Designing a minibinder against the trigger factor PPIase domain

The target is the FKBP-type PPIase domain of trigger factor from Rhodopseudomonas palustris.

Target sequence: GDRVTVSFKGTIDGVAFDGGTGEDIPVVIGSASFIPGFEDQLVGIAVGETRTIKVTFPANYASETLAGKPAEFETTATKLEAPQET

Starting binder sequence: SLAFRRIIKKYEEKAREIFERLKNREISDKEYMREKERLEREILEDLRRNLGIEEAEVRLYFFFNKNGKIELIVDIRPRQ

All structures and binding outcomes here are computed predictions, and none is measured in an experiment.

1. With Leu22Phe, Tyr61Gly and Phe63Asn in the binder, the modelled complex seems more loosely bound than with the starting design, which remains the current lead. Originally, Leu22 rests against target Val28, and binder Tyr61 lies on target Ala32, Phe34, Ile35 and Pro36. Its neighbour on the first strand, Phe63, sits among target Phe17, Gly19, Gly20, Phe57, Tyr61 and Leu66. The candidate cannot be placed reliably on the target. Removing two rings from largely nonpolar surfaces is plausibly costly, but the three substitutions cannot be judged separately.

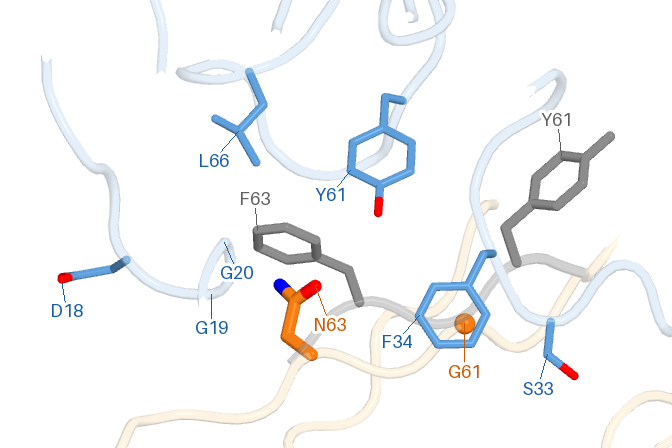
Binder Phe63Asn and Tyr61Gly are shown near target Gly19, Gly20, Phe34, Tyr61 and Leu66, with old side chains gray, new ones orange and target residues blue. Here and below, any dashes link polar atoms that lie close in one sampled model; the text counts only contacts that most of the models share.

2. Predicted affinity for the Arg25Tyr variant goes up. In the loop between the binder's helices, arginine forms a salt bridge with target Glu81 but also sits near the positive charges of target Arg3 and Lys79. Tyrosine hydrogen-bonds to Glu81 and packs against it and target Arg3 and Gln84. A neutral ring probably relieves the repulsion while keeping a polar link. Binder Leu22 also gains a backbone hydrogen bond to target Arg3, and binder Asp29 reaches target Pro83. This candidate becomes the current lead.

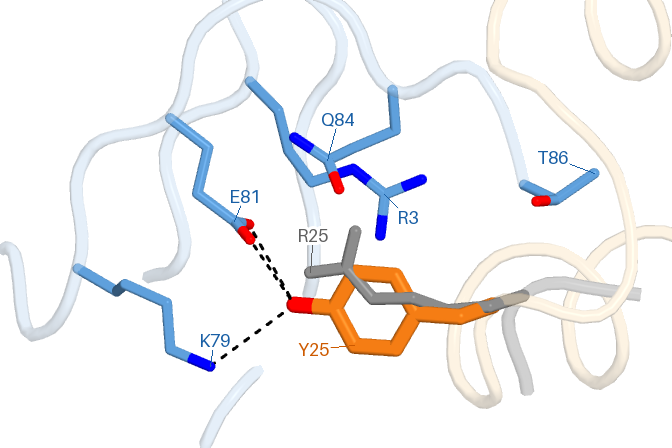
Binder Arg25Tyr is shown with target Arg3, Lys79, Glu81 and Gln84.

3. Against the current lead, Lys23Gly with Asp29Ile is predicted to lose heavily on binding. Lys23, in the binder's first helix, leans on target Pro26. Asp29, in the second, forms a salt bridge with target Arg3 and hydrogen bonds with the backbone of target Gln84. No dependable arrangement emerges for the candidate. Isoleucine cannot pair with a charge, and glycine both removes packing and tends to weaken helices, so either could contribute.

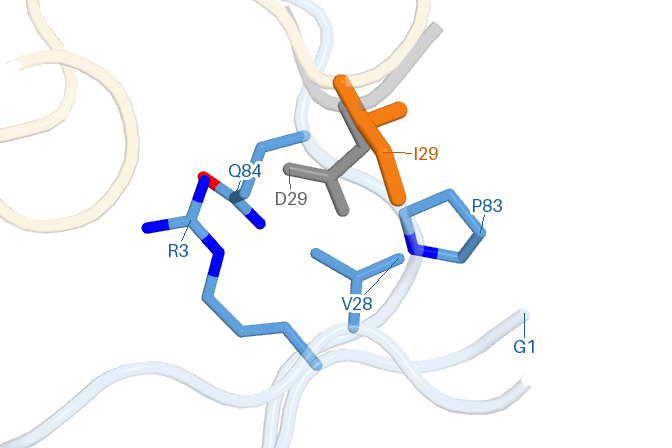
Binder Asp29Ile, overlaid on the earlier design's pose, is shown with target Arg3, Val28, Pro83 and Gln84.

4. With Tyr32Thr, Ile73Lys and Val74Leu, the predicted complex seems more loosely bound. In the current lead, Tyr32 hydrogen-bonds to target Ser33, Ile73 on the second strand contacts target Ile35, Pro58 and Tyr61, and the Val74 backbone bonds to target Asn60. The new contacts are too uncertain to read. A charged lysine may suit that nonpolar patch poorly, and threonine may be too short to reach Ser33.

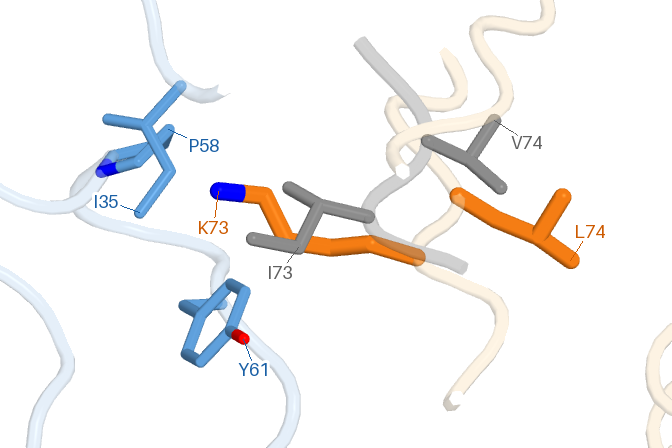
Binder Ile73Lys and Val74Leu are shown with target Ile35, Pro58 and Tyr61.

5. Predicted affinity for the variant with Tyr25Lys, Phe62Arg and Ile73Val goes down sharply. Binder Phe62 normally lies against target Ser33 and pairs with it backbone to backbone. The candidate replaces that ring, returns a positive charge to the loop beside target Arg3, and shortens the side chain facing target Ile35 and Pro58. Its placement is unresolved, so contacts cannot show which change matters most.

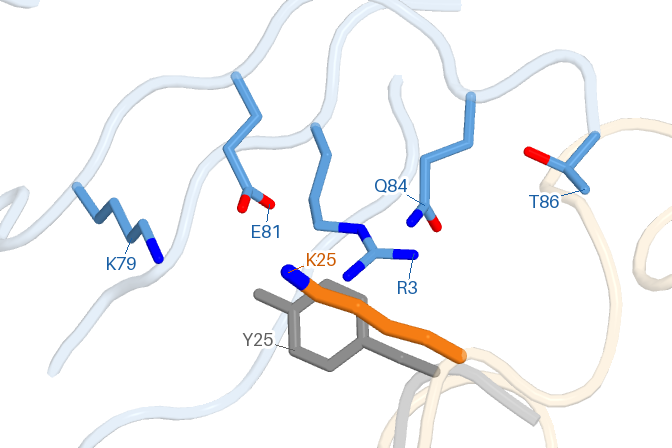
Binder Tyr25Lys is shown with target Arg3, Lys79, Glu81 and Gln84.

6. Against the current lead, Leu22Trp with Phe62Tyr likely loses by a wide margin on predicted binding. Binder Leu22 fits against target Arg3 and Val28, and binder Phe62 against target Ser33. Both substitutions add bulk, tryptophan especially. Crowding is a reasonable guess, though there is no trustworthy bound structure to check it against.

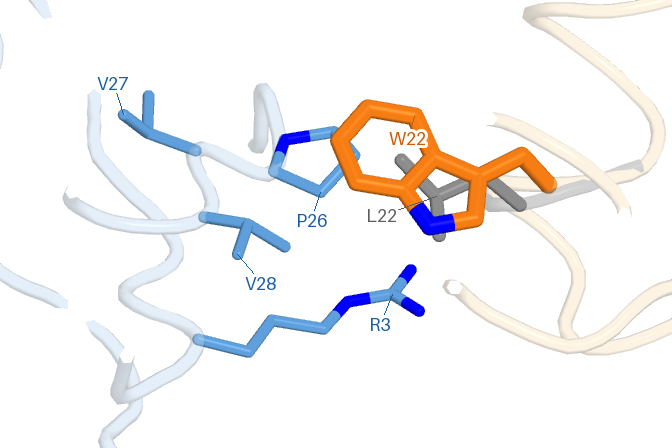
Binder Leu22Trp is shown with target Arg3, Pro26, Val27 and Val28.

7. With Tyr25Lys alone, the modelled complex seems more loosely bound. Lysine makes a salt bridge with target Glu81 and still touches target Gln84, but gives up the ring's packing against target Arg3. Elsewhere, binder Glu31 gains a hydrogen bond to target Thr86, while binder Phe19 leaves target Ile25. Both lysine and arginine pair with Glu81 and both trail tyrosine, suggesting that a neutral ring beside Arg3 is worth more than this salt bridge.

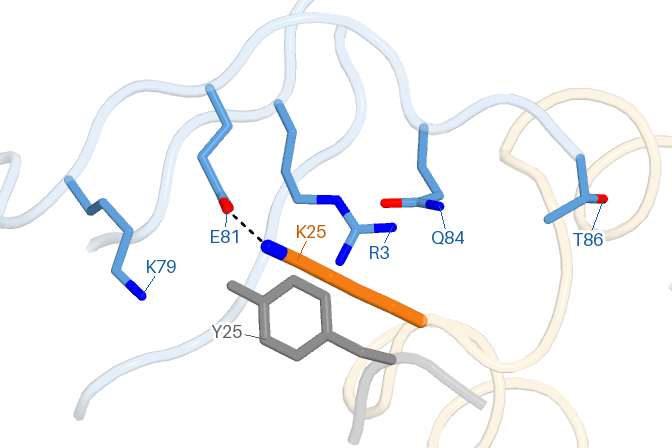
Binder Tyr25Lys is shown among target Arg3, Lys79, Glu81, Gln84 and Thr86.

8. Predicted affinity for the Asp29Glu and Ile73Val variant goes down. Glutamate keeps the salt bridge to target Arg3, but loses the contact with target Pro83 and the backbone pairing with target Gln84, and brings its charge close to target Glu81. Valine keeps target Tyr61 but lets go of target Ile35 and Pro58. Binder Glu71 also loses its hydrogen bond to that tyrosine. Both substitutions are conservative, yet either change in length could explain the loss.

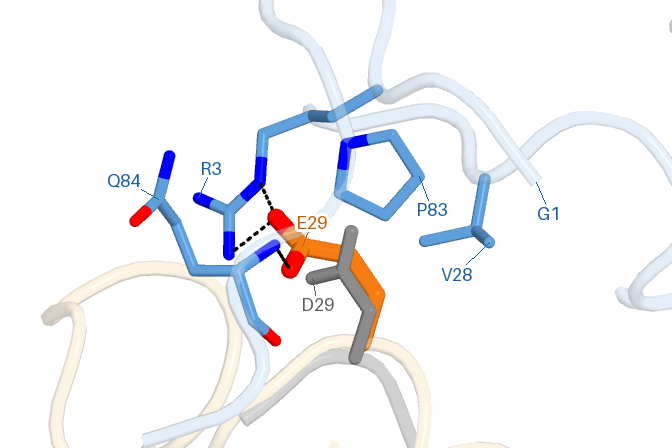
Binder Asp29Glu is shown with target Arg3, Val28, Pro83 and Gln84.

9. Against the current lead, Leu60Ile with Arg77Met likely wins on predicted binding. On the binder's first strand, Leu60 only grazes target Ala32 and Ser33, and isoleucine grazes just Ala32. Position 77, on the second strand, has no consistent target contact before or after. These contacts do not explain the gain. The effect may be indirect, since binder Phe63 now packs against target Gly20 and binder Phe64 forms a backbone hydrogen bond with it. Both substitutions are carried forward.

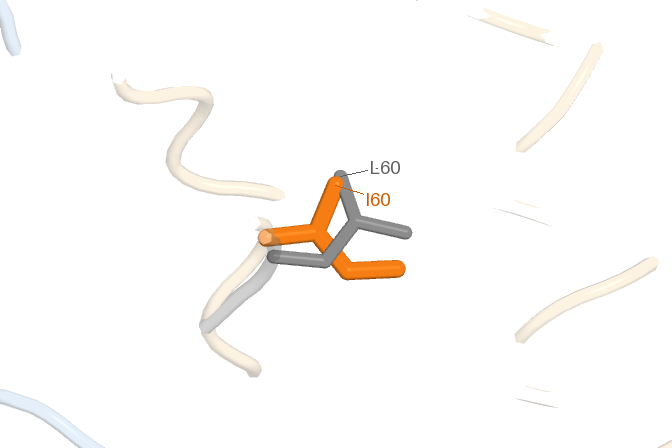
Binder Leu60Ile is shown with no target residue near enough to draw.

10. With Ile73Val alone, the computed complex seems more loosely bound. Isoleucine spans target Ile35, Pro58 and Tyr61, whereas valine, one carbon smaller, reaches only the tyrosine. On the other strand, binder Tyr61 loses target Ala32 and Ser33, and binder Phe63 loses target Gly20. The extra carbon apparently helps fill this nonpolar patch and may help seat both strands.

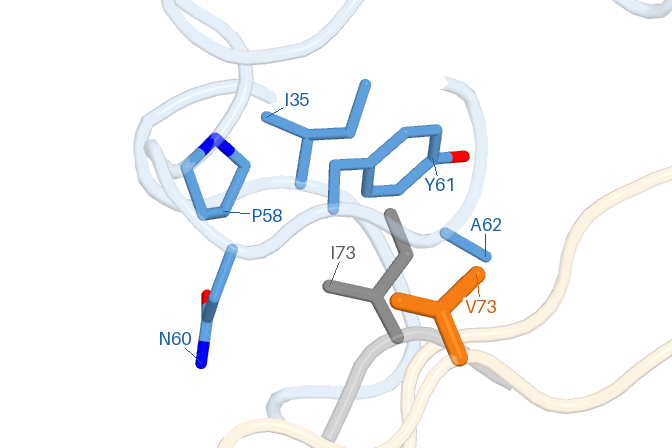
Binder Ile73Val is shown with target Ile35, Pro58, Asn60 and Tyr61.

11. Predicted affinity for the variant with Tyr25Arg, Met33Glu and Phe64Arg falls steeply. In the current lead, Tyr25 hydrogen-bonds to target Lys79 and Glu81, Met33 touches target Ser31, and Phe64 packs against target Phe8 and Ile25. All three become charged, and no clear binding mode emerges. Arginine has already fared worse than tyrosine at position 25, and a charge facing Phe8 and Ile25 plausibly adds to the cost.

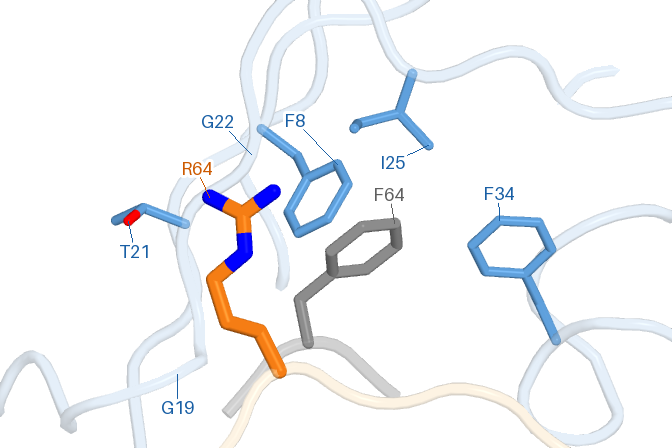
Binder Phe64Arg is shown with target Phe8, Ile25 and Phe34.

12. Against the current lead, Glu31Leu with Phe63Val likely ties on predicted binding. Neither residue at binder position 31 holds a steady contact. Valine at 63 keeps target Tyr61 and picks up target Ile35, but loses target Phe17, Gly19, Gly20, Phe57 and Leu66. The backbone bond from binder Phe64 to Gly20 goes too. The contacts do not explain why this costs so little, and compensation by Leu31 is untested. Neither substitution is kept.

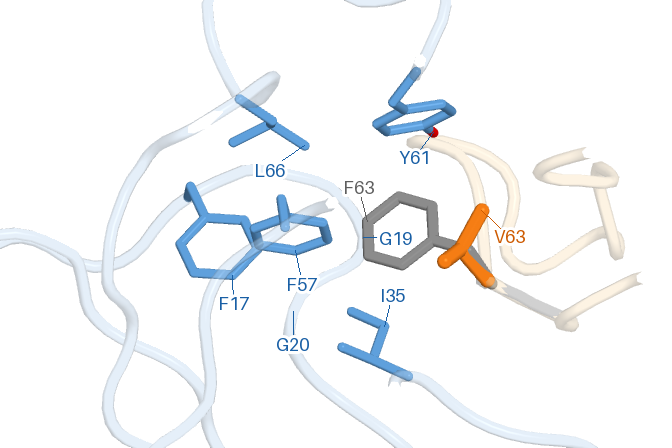
Binder Phe63Val is shown with target Phe17, Ile35, Phe57, Tyr61 and Leu66.

13. With Lys23Arg, Lys36His and Asp75Asn, the modelled complex seems more tightly bound. Arg23 rests on target Pro26 as lysine does. His36, in the second helix, stays against target Ser33 but lacks lysine's hydrogen bond to the backbone of target Ala32. Asn75 hydrogen-bonds to target Asn60, which aspartate only brushes. Binder Met33 gains target Val28, binder Phe64 takes over from Phe19 against target Phe34, and binder Tyr61 leaves Ala32. The new amide bond to Asn60 may help, but no substitution is isolated. All three enter the current lead.

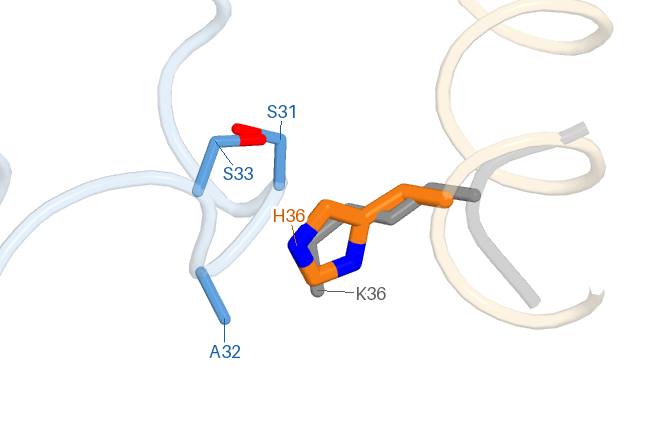
Binder Lys36His is shown with target Ser31, Ala32 and Ser33.

14. Predicted affinity for the Tyr32Phe and Phe63Met variant goes down. Without its hydroxyl, binder residue 32 still lies against target Val28 and Ser33, but loses the hydrogen bond to Ser33 and the contact with target Ser31. Methionine retains target Gly19, Phe57 and Leu66 while missing Phe17 and Gly20. Binder Phe64 also loses its bond to Gly20, and binder Lys66 leaves target Asp18. Either substitution could be responsible.

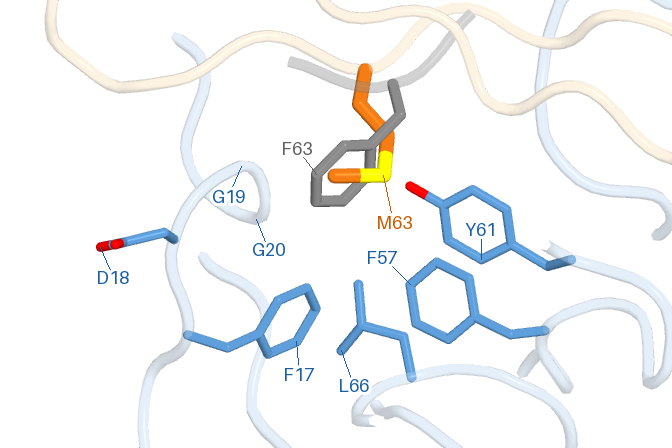
Binder Phe63Met is shown with target Phe17, Gly19, Gly20, Phe57 and Leu66.

15. Against the current lead, His36Asn is expected to lose badly on binding. Asparagine trades histidine's packing against target Ser33 for a hydrogen bond to it. Meanwhile binder Tyr61 loses Ser33, and binder Phe63 and Phe64 lose their links to target Gly20. Lysine and histidine both pack against the serine, so covering it may matter more than bonding to it from this position.

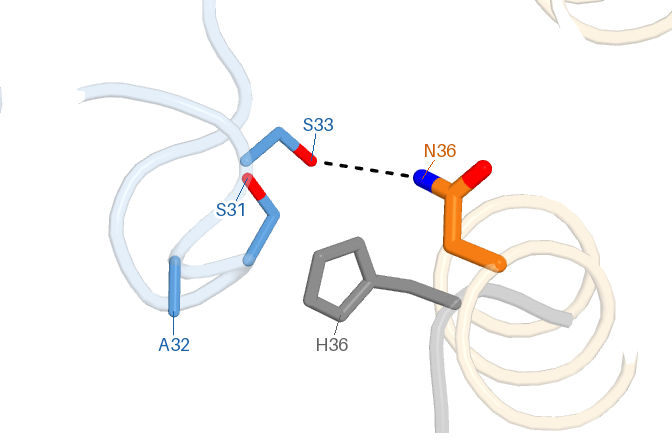
Binder His36Asn is shown with target Ser31, Ala32 and Ser33.

16. With Phe63Met alone, the predicted complex seems more loosely bound. Methionine again misses target Phe17 and Gly20, and the backbone bond from binder Phe64 shifts from Gly20 to target Gly19. Lost contact area cannot be the whole reason, because the smaller valine ties in candidate 12, albeit alongside Glu31Leu. A rigid ring or a branched, strand-favoring residue may suit this site better than a flexible chain.

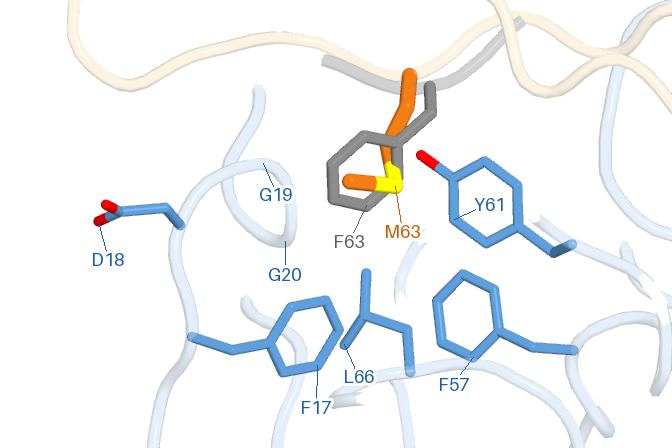
Binder Phe63Met is shown among target Phe17, Gly19, Gly20, Phe57, Tyr61 and Leu66.

17. Predicted affinity for Ile73Val, now made in the current lead from candidate 13, goes down sharply. Isoleucine here touches target Phe57 as well as Ile35, Pro58 and Tyr61, and valine again keeps only the tyrosine. Binder Phe64 loses its bond to target Gly20, and a new backbone bond from binder Ile76 to target Asn60 does not make up the difference. The penalty may exceed that in candidate 10 because there is more packing to lose.

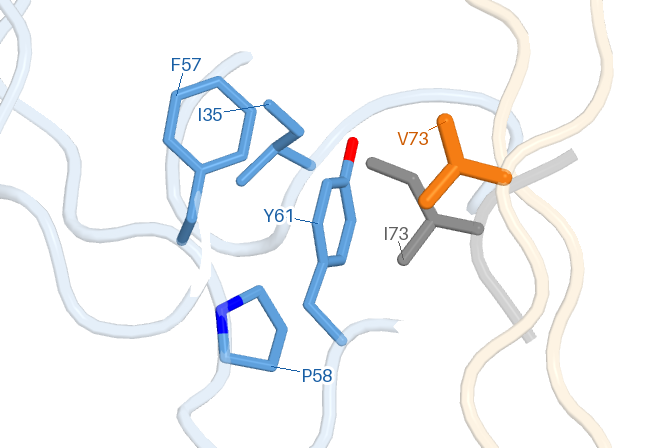
Binder Ile73Val is shown with target Ile35, Phe57, Pro58 and Tyr61.

18. Against the current lead, the combination of Asn65Asp, Ile73Val and Val74Ile likely loses heavily on predicted binding. Binder residue 65 gives up a faint contact with target Gly19, and residue 74 skims target Ala62 instead of Asn60. Val73 touches target Tyr61 and Ala62, leaving Ile35, Phe57 and Pro58. Other strand contacts rearrange, while binder Phe19 and Tyr32 lose target Ile25 and Val28, respectively. Ile73Val alone causes a large predicted loss, so the other two evidently fail to rescue it.

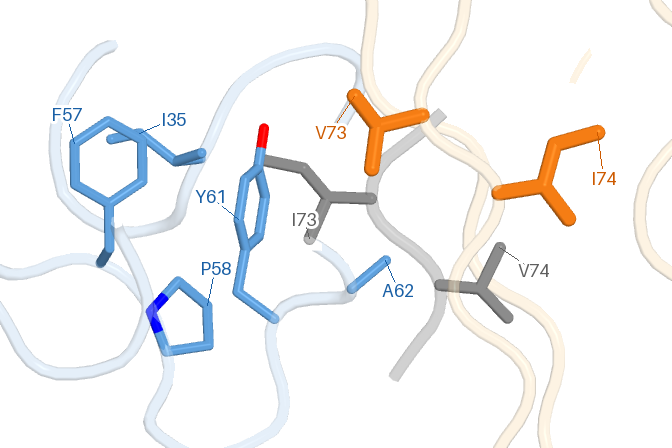
Binder Ile73Val and Val74Ile are shown with target Ile35, Phe57, Pro58, Tyr61 and Ala62.

The best design overall is candidate 13, carrying Lys23Arg, Arg25Tyr, Lys36His, Leu60Ile, Asp75Asn and Arg77Met. Its interface is modelled with confidence, and it is predicted to bind far better than the starting design.

Final binder sequence: SLAFRRIIKKYEEKAREIFERLRNYEISDKEYMREHERLEREILEDLRRNLGIEEAEVRIYFFFNKNGKIELIVNIMPRQ

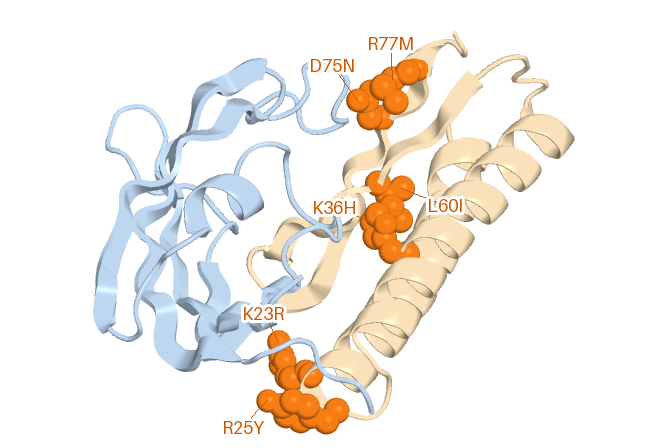
The whole final complex is shown with the target pale blue, the binder pale orange and side chains that differ from the start as orange spheres.

The predictions favor a binder whose strands lay hydrophobic side chains across the target's nonpolar surface. The clearest case is isoleucine at 73, against target Ile35, Phe57, Pro58 and Tyr61. Aromatic residues at binder positions 61 to 64 supply much of the remaining packing, although only 63 is tested alone. There phenylalanine beats methionine, and valine may be tolerated. Backbone bonds to target Ser33 and Gly20 accompany the best design, though one candidate ties without the latter.

On the binder's helical side, the predictions favor a neutral, hydrogen-bonding ring at 25, between target Arg3 and Glu81, and histidine over asparagine at 36. With less certainty, since the evidence comes from combined substitutions, they favor leucine at 22, aspartate at 29 facing target Arg3, and tyrosine at 32 bonding to target Ser33, along with asparagine at strand position 75 for target Asn60. They argue against a positive charge at 25 and shortening residue 73, and more tentatively against extra bulk at 22 or charges at 62, 64 and 73.